Nanobody recognition of bacterial thioredoxin

Target, bacterial thioredoxin: MVLKFTDANFEDEVINSDMPVLVDFWAEWCGPCRMIAPIIERLAIDYLGQVKVGKLNVDENRETAIALGIMSIPTVMIFKDGKVLDTIIGYQPENVFREKIEKALKK

Starting nanobody, numbered sequentially along its chain: QVKLQESGGGLVQPGESLTLSCAVSVRISDAARSGWYRQAPGKQREMVASITSGGKITYLDSVKGRFTVSRDNTKNTVKLQMNSLKPEDTAIYYCNAGYEEGNVIELYWGQGTQVTVSS

A model of the two together, with the target as the first chain:
């Protein structure tokens, strides 16, 4: 299940998470964001219990988007131990996301 | 590099009108979306009005019927007509546009223009 991250829950759900977190930064009007949405949904299913997978709408959550310097969408960030481990900008094939997730799981 | 410059802000009394204008350094018709956000002190920045490349317009509920967004593809500007202004509309207003660059949308913001509605 793809989680909903917001300005209100970002610290607790992403920064303070005990497991790696993949965050998809998106907007409703963004065509390339729609192209990765099915990939994000598959990752949420496949990595359930190992990686938190969620999305943050950058129109609705300006504080987090500004703080993380989101200048392009889609942007996907993988957090581990409260820090950005990897960033994926724009549409990429599913294997790129999986490779980054597997890196985060290895430590 | 895309540049956005807002103008038209100022101090007004309740009930008055202002027109904000945003000059864009590239073709505004190519933007996937453009529009206006605002941020009052101590508040989150919120979307006020937007217009997509296909002409779909969306407004914040509290400004519907009072604000009108438009774009002028000839002059490369995005405008916000603000009527019946209220003290709650006091904020810095930011112009925004997103342009598709290959596999991503690049987001561009202006520096903002202050609108103050006295009480």
């Amino acid at each position: 299940m793809v989680l909903k991250f917001t300005d209100a829950n970002f610290e607790d759900e992403v920064i303070n998470s005990d497991m790696p977190v993949l965050v998809d930064f998106w907007a409703e009007w963004c065509g390339p964001c729609r192209m990765i949405a099915p990939i994000i949904e598959r990752l949420a299913i496949d990595y359930l219990g190992q990686v938190k997978v969620g999305k943050l709408n950058v129109d609705e959550n300006r504080e987090t988007a500004i703080a993380l310097g989101i200048m392009s969408i889609p942007t996907v960030m993988i957090f581990k131990d409260g820090k950005v481990l990897d960033t994926i900008i724009g549409y990429q094939p599913e294997n790129v996301f999986r490779e980054k997730i597997e890196k985060a799981l290895k430590k | 590099q895309v540049k956005l410059q807002e103008s038209g802000g100022g101090l007004v009394q309740p009930g008055e009108s202002l027109t904000l204008s945003c000059a864009v350094s590239v073709r505004i018709s190519d933007a996937a979306r453009s529009g206006w956000y605002r941020q009052a002190p101590g508040k989150q920045r919120e979307m006020v009005a937007s217009i997509t490349s296909g002409g779909k317009i969306t407004y914040l509920d509290s400004v519907k019927g009072r604000f009108t967004v438009s774009r002028d593809n000839t002059k490369n500007t995005v405008k916000l007509q603000m009527n019946s202004l209220k003290p709650e509309d006091t904020a810095i207003y930011y112009c925004n546009a997103g342009y598709e660059e290959g596999n991503v949308i690049e987001l561009y913001w202006g520096q903002g223009t202050q609108v103050t509605v006295s009480s």

All structures and binding effects here were predicted, not measured, and may be mistaken.

1. The design R33L+N103Q ranked far lower than the starting nanobody, which remained the incumbent. In CDR1, R33 had lain against target W29 and formed a salt bridge with target D59. In CDR3, N103 had met target G90 and Y91 and hydrogen-bonded to the Y91 backbone. Leucine cannot form a salt bridge, but the new complex was too uncertain to show what either replacement did.

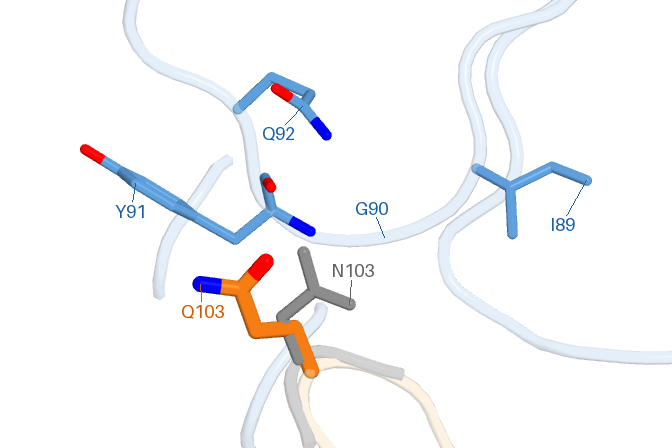
N103Q is shown near target G90 and Y91, with the old side chain gray, the new one orange and target residues blue. These views use one predicted model apiece and draw its polar contacts as dashes; the text counts only contacts that most of the models share.

2. G98L+L107A, both in CDR3, was much less likely to bind, by the model. Binder G98 had only grazed target W29, whereas L107 had rested against target W29, M71 and I73 and made a backbone hydrogen bond with M71. No reliable arrangement emerged. Alanine may have left that hydrophobic patch uncovered, or leucine may have crowded the space at 98.

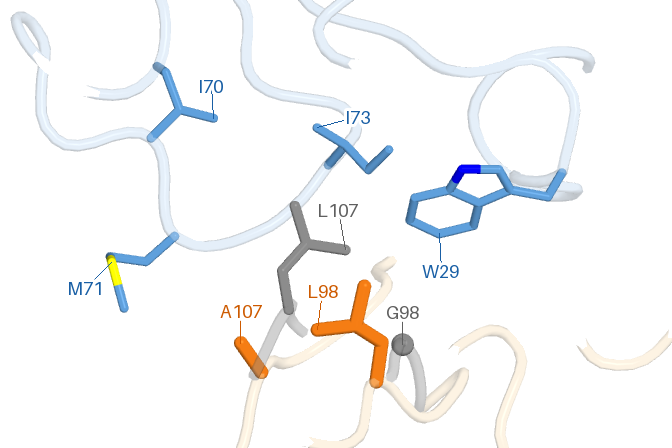
L107A and G98L are shown with target W29, I70, M71 and I73.

3. N103D+L107G was predicted to bind far worse. The replacements put a negative charge beside target Y91 and removed the side chain that had covered target W29 and M71. The model could not place this binder with confidence. Glycine offers little surface and loosens a backbone, a plausible liability here, though its effect was not separated from that of the aspartate.

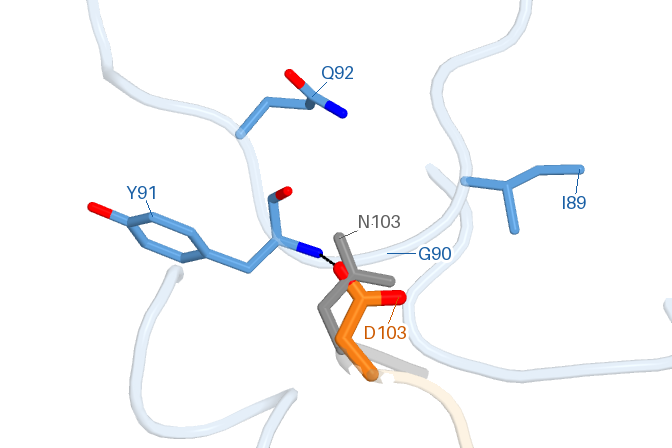
N103D is shown beside target I89, G90, Y91 and Q92.

4. With N103E+E106Q, the design ranked far lower. Binder E103 kept the backbone pairing and contact with target Y91, but lost the additional hydrogen bond that asparagine had made. Both it and binder V104 lost contact with target G90. Further along CDR3, E106 had hydrogen-bonded to target S72, while Q106 merely brushed M71 and S72. The loop seemed less closely fitted at both places, though either replacement could have driven the decline.

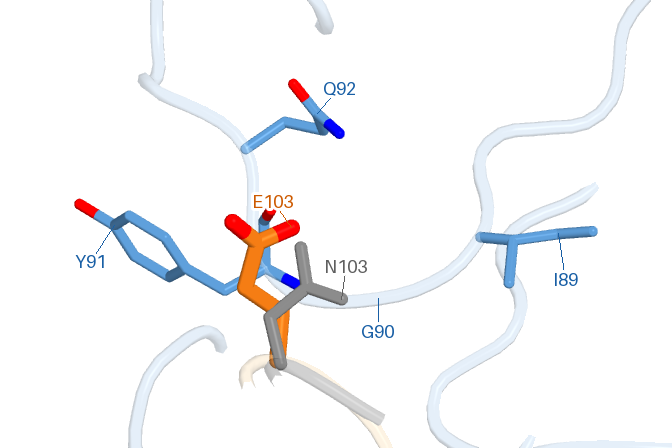
N103E is shown with target residues I89 to Q92.

5. The model made E100N+E106L+L107R far less likely to bind. In the incumbent's CDR3, E100 touched target P32, E106 hydrogen-bonded to target S72, and L107 covered the patch around target M71. No dependable structure was obtained. Leucine at 106 could not supply a side-chain hydrogen bond, and arginine at 107 would have brought charge to a largely nonpolar surface, so there was more than one possible cause.

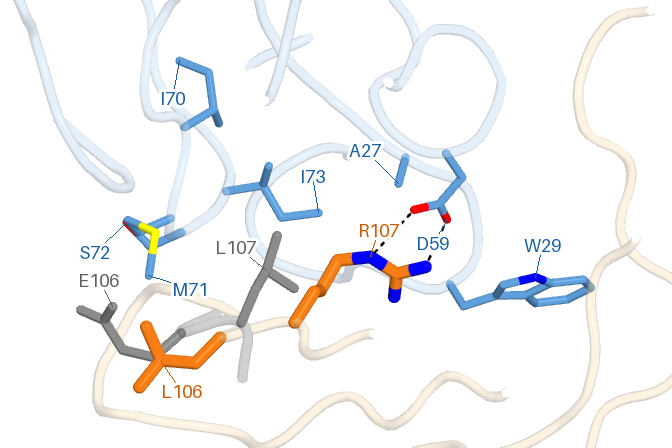
L107R and E106L are shown with target residues including W29, M71, S72 and I73.

6. R33L+G98S+N103D was predicted to bind much worse. Binder L33 still met target W29 but had no salt bridge to D59, and S98 made fuller contact with W29 than glycine had. D103 stayed against target G90 and Y91, yet lost the backbone-to-backbone bond with Y91. Elsewhere, binder A32 left target W29, E100 left P32, and V104 exchanged I73 for I89, while framework Y37 gained contact with target D59. The new contacts apparently did not repay the lost ones.

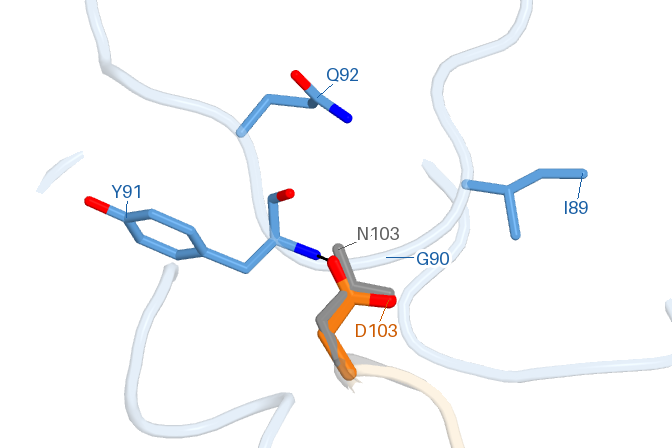
N103D is shown alongside target G90, Y91 and their neighbors.

7. R33W+V104K+I105T ranked lower than the incumbent. Binder W33 retained contact with target W29 but gave up the salt bridge. In CDR3, V104 had sat against target S72, I73 and G90, which K104 only skimmed. T105 kept the backbone hydrogen bond to target I73 and the contact with W29, but lost isoleucine's packing with C30, P32 and I73. The more polar side chains probably suited this mostly nonpolar surface less well.

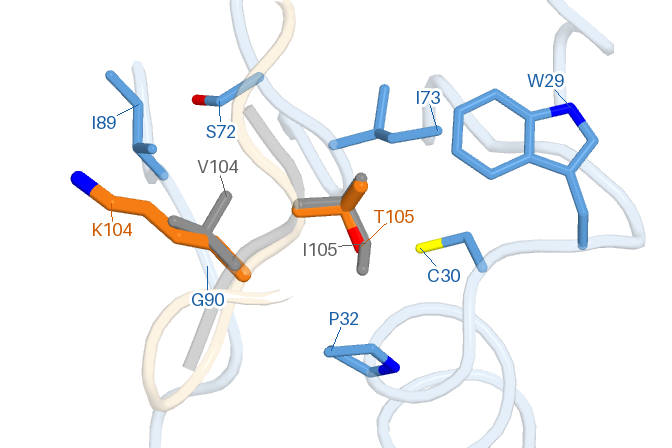
I105T and V104K are shown with target W29, C30, P32, S72, I73, I89 and G90.

8. By the model, R33L+G98A+I105F was far less likely to bind, and its position on the target was unresolved. The design removed the charge that had paired with target D59 and added a methyl group near target W29. It also put a ring where binder I105 had fitted among target W29, C30, P32 and I73. Phenylalanine may have been too bulky, but R33L had already appeared in other low-ranking designs.

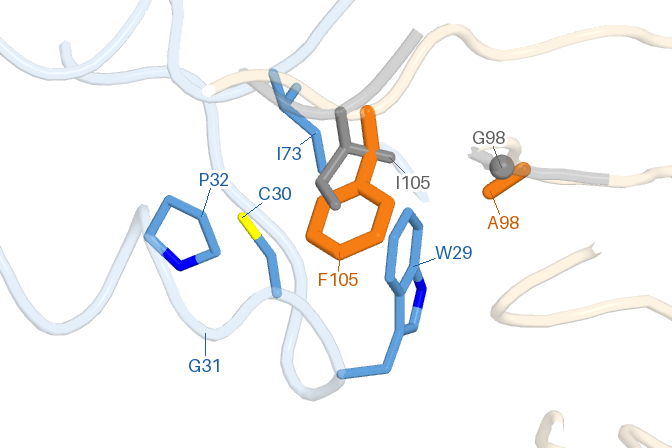
I105F and G98A are shown with target W29, C30, G31, P32 and I73.

9. A32V+N103R was predicted to bind better and became the incumbent. In CDR1, V32 met target W29 as alanine had, with more nonpolar surface to offer. Binder R103 preserved the backbone pairing and contact with target Y91, while giving up G90 and the additional hydrogen bond. E103 had shown the same pattern in a far lower-ranking design, so these contacts did not explain the gain. Valine's bulk or arginine's charge may have contributed.

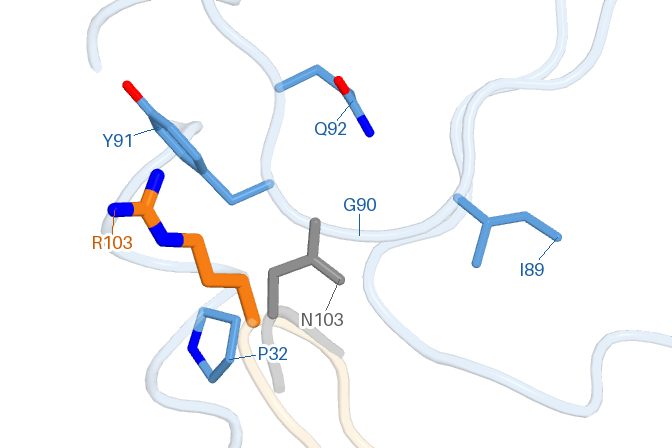
N103R is shown with target P32, I89, G90, Y91 and Q92.

10. V32F+R33L+L107T ranked far below the new incumbent. All the replaced residues had touched target W29, with R33 also pairing with target D59 and L107 with the backbone of target M71. The model found no convincing complex. A larger group at 32, the loss of charge at 33 and a smaller, polar group at 107 could each have disturbed the fit around the tryptophan.

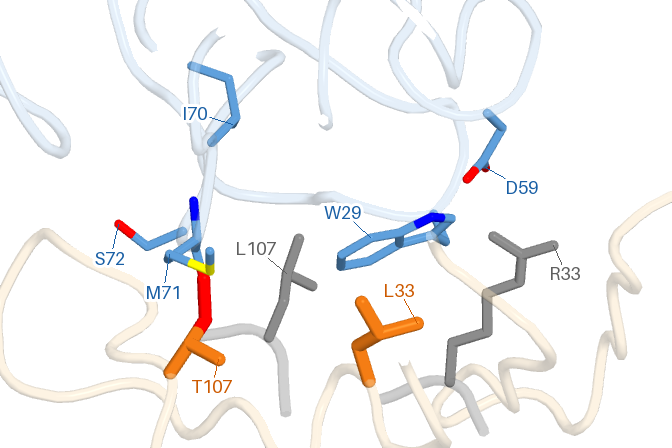
L107T and R33L are shown with target W29, D59, I70, M71 and S72.

11. R33Y+I105V+L107F was more likely to bind, by the model, and was carried forward. Binder Y33 kept target W29 and traded the D59 salt bridge for contact and a hydrogen bond with target R62. V105 retained target W29, C30 and the backbone bond to I73, but no longer packed with P32 or I73. F107 kept leucine's contacts and extended to target S72 and I73, suggesting that a larger residue at 107 complemented a smaller one at 105. The framework also adjusted. Y37 switched its hydrogen bond from target D59 to R62, M47 took over from W109 against R62, and binder R45 no longer held its positive charge near that arginine. T52 in CDR2 reached target W29. No single replacement could be given the credit.

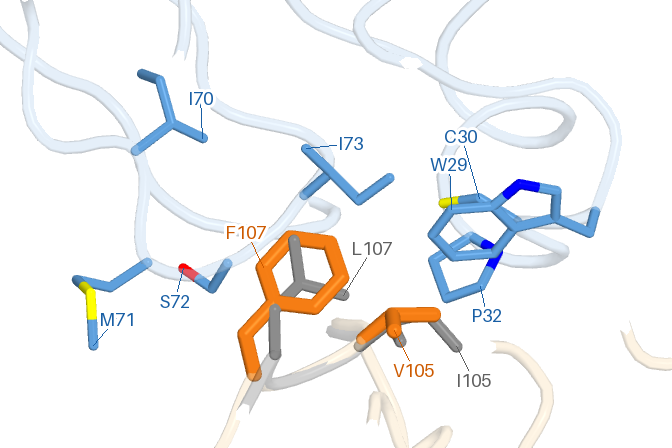
I105V and L107F are shown with target residues including W29, C30, M71, S72 and I73.

12. The design V32W+Y33V+E100L was predicted to bind far worse. Binder W32 met target G31 instead of W29, while V33 kept W29 but lost R62. Framework Y37 also lost its hydrogen bond to target R62, and W109 lost contact with target M71. L100 touched target P32 just as glutamate had. The CDR1 replacements seemed the likelier cause, with tryptophan perhaps too large for its place and valine unable to hydrogen-bond through its side chain.

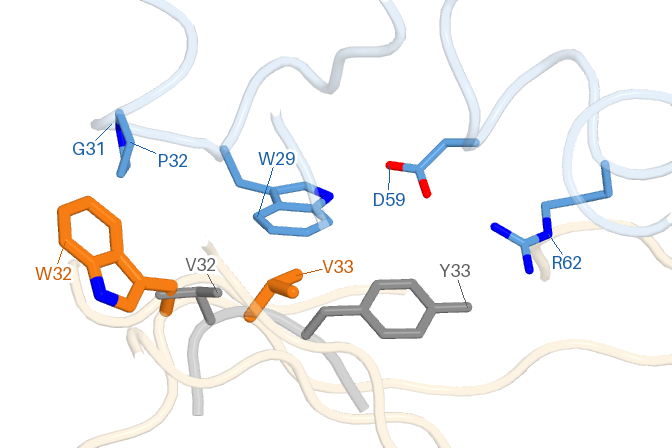
Y33V and V32W are shown with target W29, G31, P32, D59 and R62.

13. R103N+V105I+F107L, which restored the starting CDR3, ranked far lower. Binder N103 regained target G90 and the extra bond to the Y91 backbone, and I105 regained packing with target P32 and I73. L107 lost the ring's contacts with target S72 and I73. The result showed that the incumbent's CDR3 replacements mattered as a group, and that recovering contacts did not ensure a better prediction.

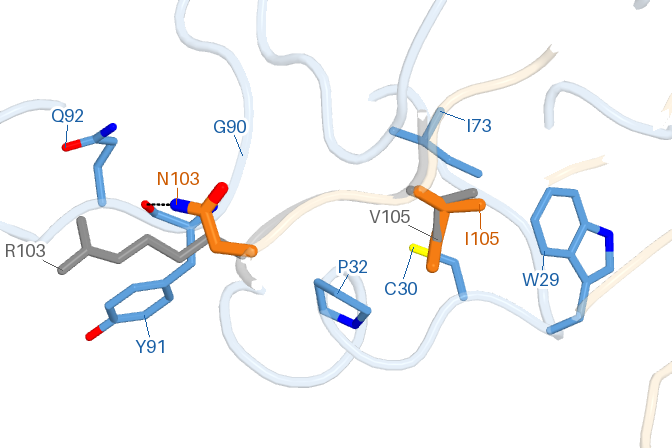
V105I and R103N are shown with target W29, C30, P32, I73, G90, Y91 and Q92.

14. S53A+G102S+F107P was much less likely to bind, by the model. A53 in CDR2 lost serine's faint contact with target W29, and S102 in CDR3 remained peripheral, near target P32 and M35. Binder P107 touched target M71 and S72 but lost W29, I73 and the backbone bond to M71. Proline has no amide hydrogen to donate, which made it a likely culprit. Binder Y33 also lost its bond to target R62 and T52 left W29, although R103 gained a bond to the target Y91 backbone.

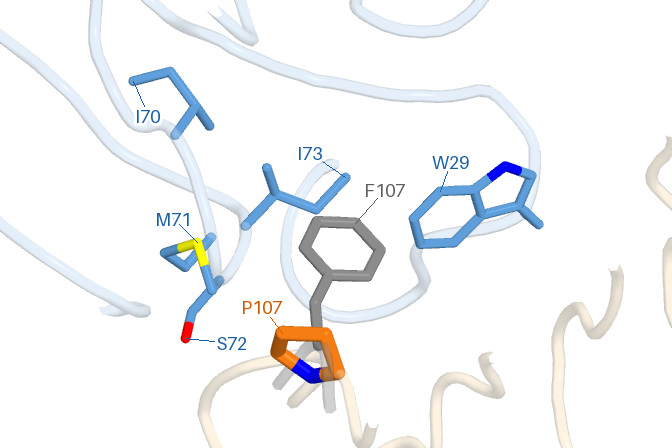
F107P is shown with target W29, I70, M71, S72 and I73.

15. V32A+E100Q+V105I was predicted to bind worse. Binder A32 still touched target W29, Q100 still touched target P32, and I105 added packing with P32 and I73. The contacts therefore offered no clear explanation. Restoring isoleucine had again accompanied a decline, but so had other replacements on both occasions.

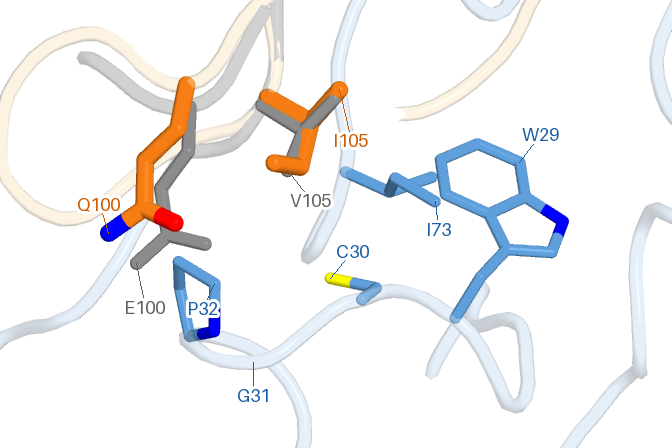
V105I and E100Q are shown with target W29, C30, G31, P32 and I73.

16. S53N+G102F+V104R ranked about level with the incumbent, which was retained. Binder N53 grazed target W29 as serine had, and F102 lost glycine's slight contact with target P32. R104 kept target S72 but not I73 or G90, and binder Y37 lost its bond to target R62. Positions 53 and 102 appeared peripheral, and a charged residue at 104 was tolerated in this combination.

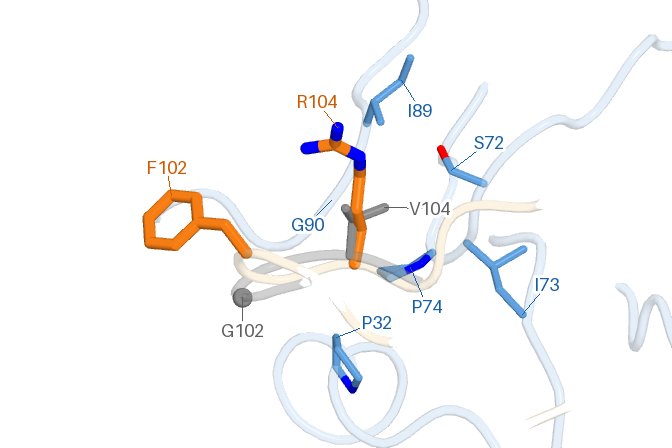
V104R and G102F are shown with target P32, S72, I73, P74, I89 and G90.

17. The model rated Y33W+R103Q+F107Y far less likely to bind and gave no trustworthy complex. Tryptophan removed the binder hydroxyl suited to bonding with target R62, and glutamine removed the charge beside target Y91. Tyrosine added a hydroxyl to the ring lying against target W29 and M71. Aromatic character at 33 and 107 was apparently not sufficient, although R103Q could also have been responsible.

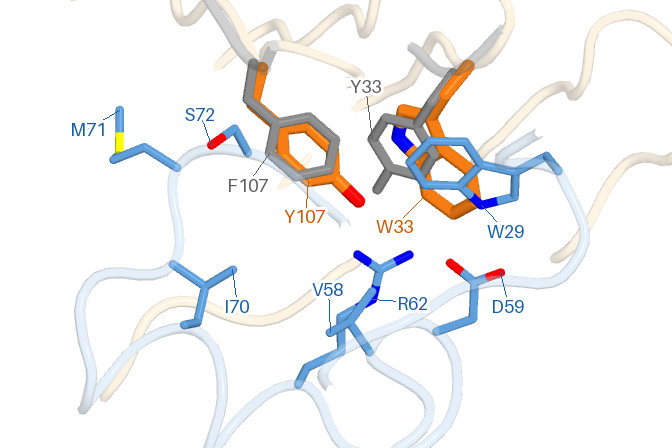
F107Y and Y33W are shown with target residues including W29, D59, R62, M71 and S72.

18. Y33M+V104I was predicted to bind worse. Binder M33 kept target W29 but lost both the contact and the hydrogen bond with R62. I104 stayed against target S72 and exchanged I73 and G90 for I89. Since losing those same contacts at 104 had been tolerated in design 16, the loss of tyrosine seemed the more probable cause.

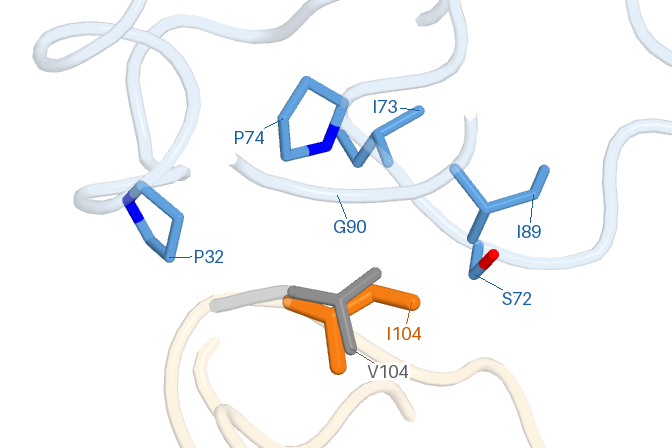
V104I is shown with target P32, S72, I73, P74, I89 and G90.

19. G98A+E100D+E106R ranked higher and became the incumbent. Binder A98 lay against target W29, where glycine had by then made no steady contact. D100 kept target P32, and R106 only brushed target M71 and S72, as E106 had in the preceding incumbent. Binder V105 gained P32, while V104 and F107 lost packing with target I73. The methyl group may have filled a small gap or steadied the loop, but its effect was not separated from the shorter acid at 100 or the charge reversal at 106.

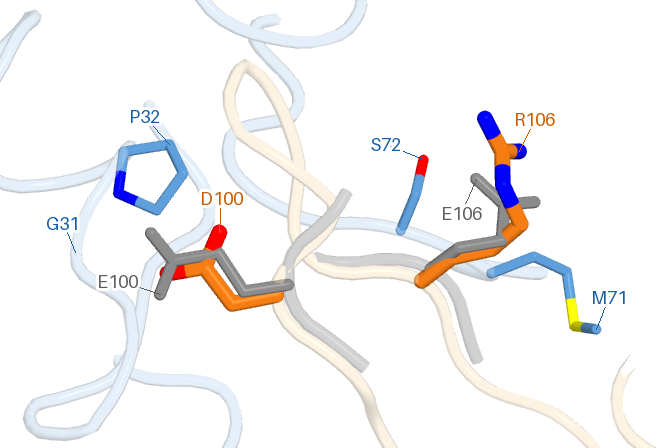
E100D and E106R are shown with target G31, P32, M71 and S72.

Design 19 was the best overall, with a confidently modelled interface, and was predicted to bind far better than the start. It carried A32V+R33Y+G98A+E100D+N103R+I105V+E106R+L107F.

Final sequence: QVKLQESGGGLVQPGESLTLSCAVSVRISDAVYSGWYRQAPGKQREMVASITSGGKITYLDSVKGRFTVSRDNTKNTVKLQMNSLKPEDTAIYYCNAAYDEGRVVRFYWGQGTQVTVSS

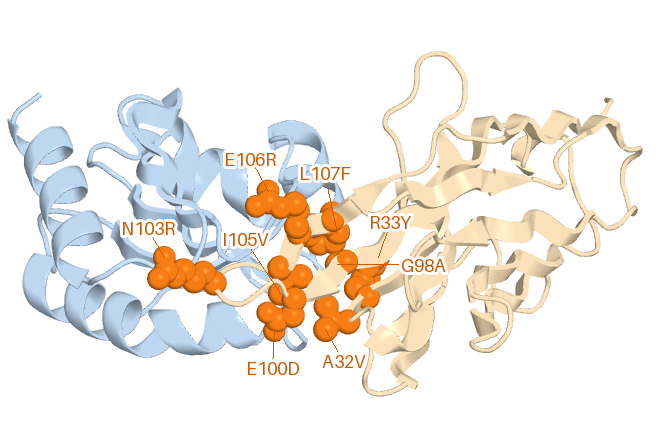
The final complex is shown with the target pale blue, the binder pale orange and side chains that differ from the start as orange spheres.

The predictions favored a binder that surrounded target W29, using V32, Y33, T52, A98, V105 and F107, and paired its CDR3 backbone with target M71, I73 and Y91 through positions 107, 105 and 103. The preferred combination had small nonpolar side chains at 32 and 98, valine at 105 against target C30 and P32, and phenylalanine at 107 over target M71. Tyrosines at binder positions 33 and 37 hydrogen-bonded to target R62, and the original salt bridge to D59 was dispensable in that setting. Arginine at 103 belonged to the favored designs for reasons the contacts left open, while 53, 102 and 104 showed some tolerance.

The predictions disfavored designs with bulky side chains at 32, 98 or 105, aliphatic residues or tryptophan at 33, acids at 103, and small, polar or charged residues or proline at 107. Because every design combined replacements, these preferences are inferences from groups of changes.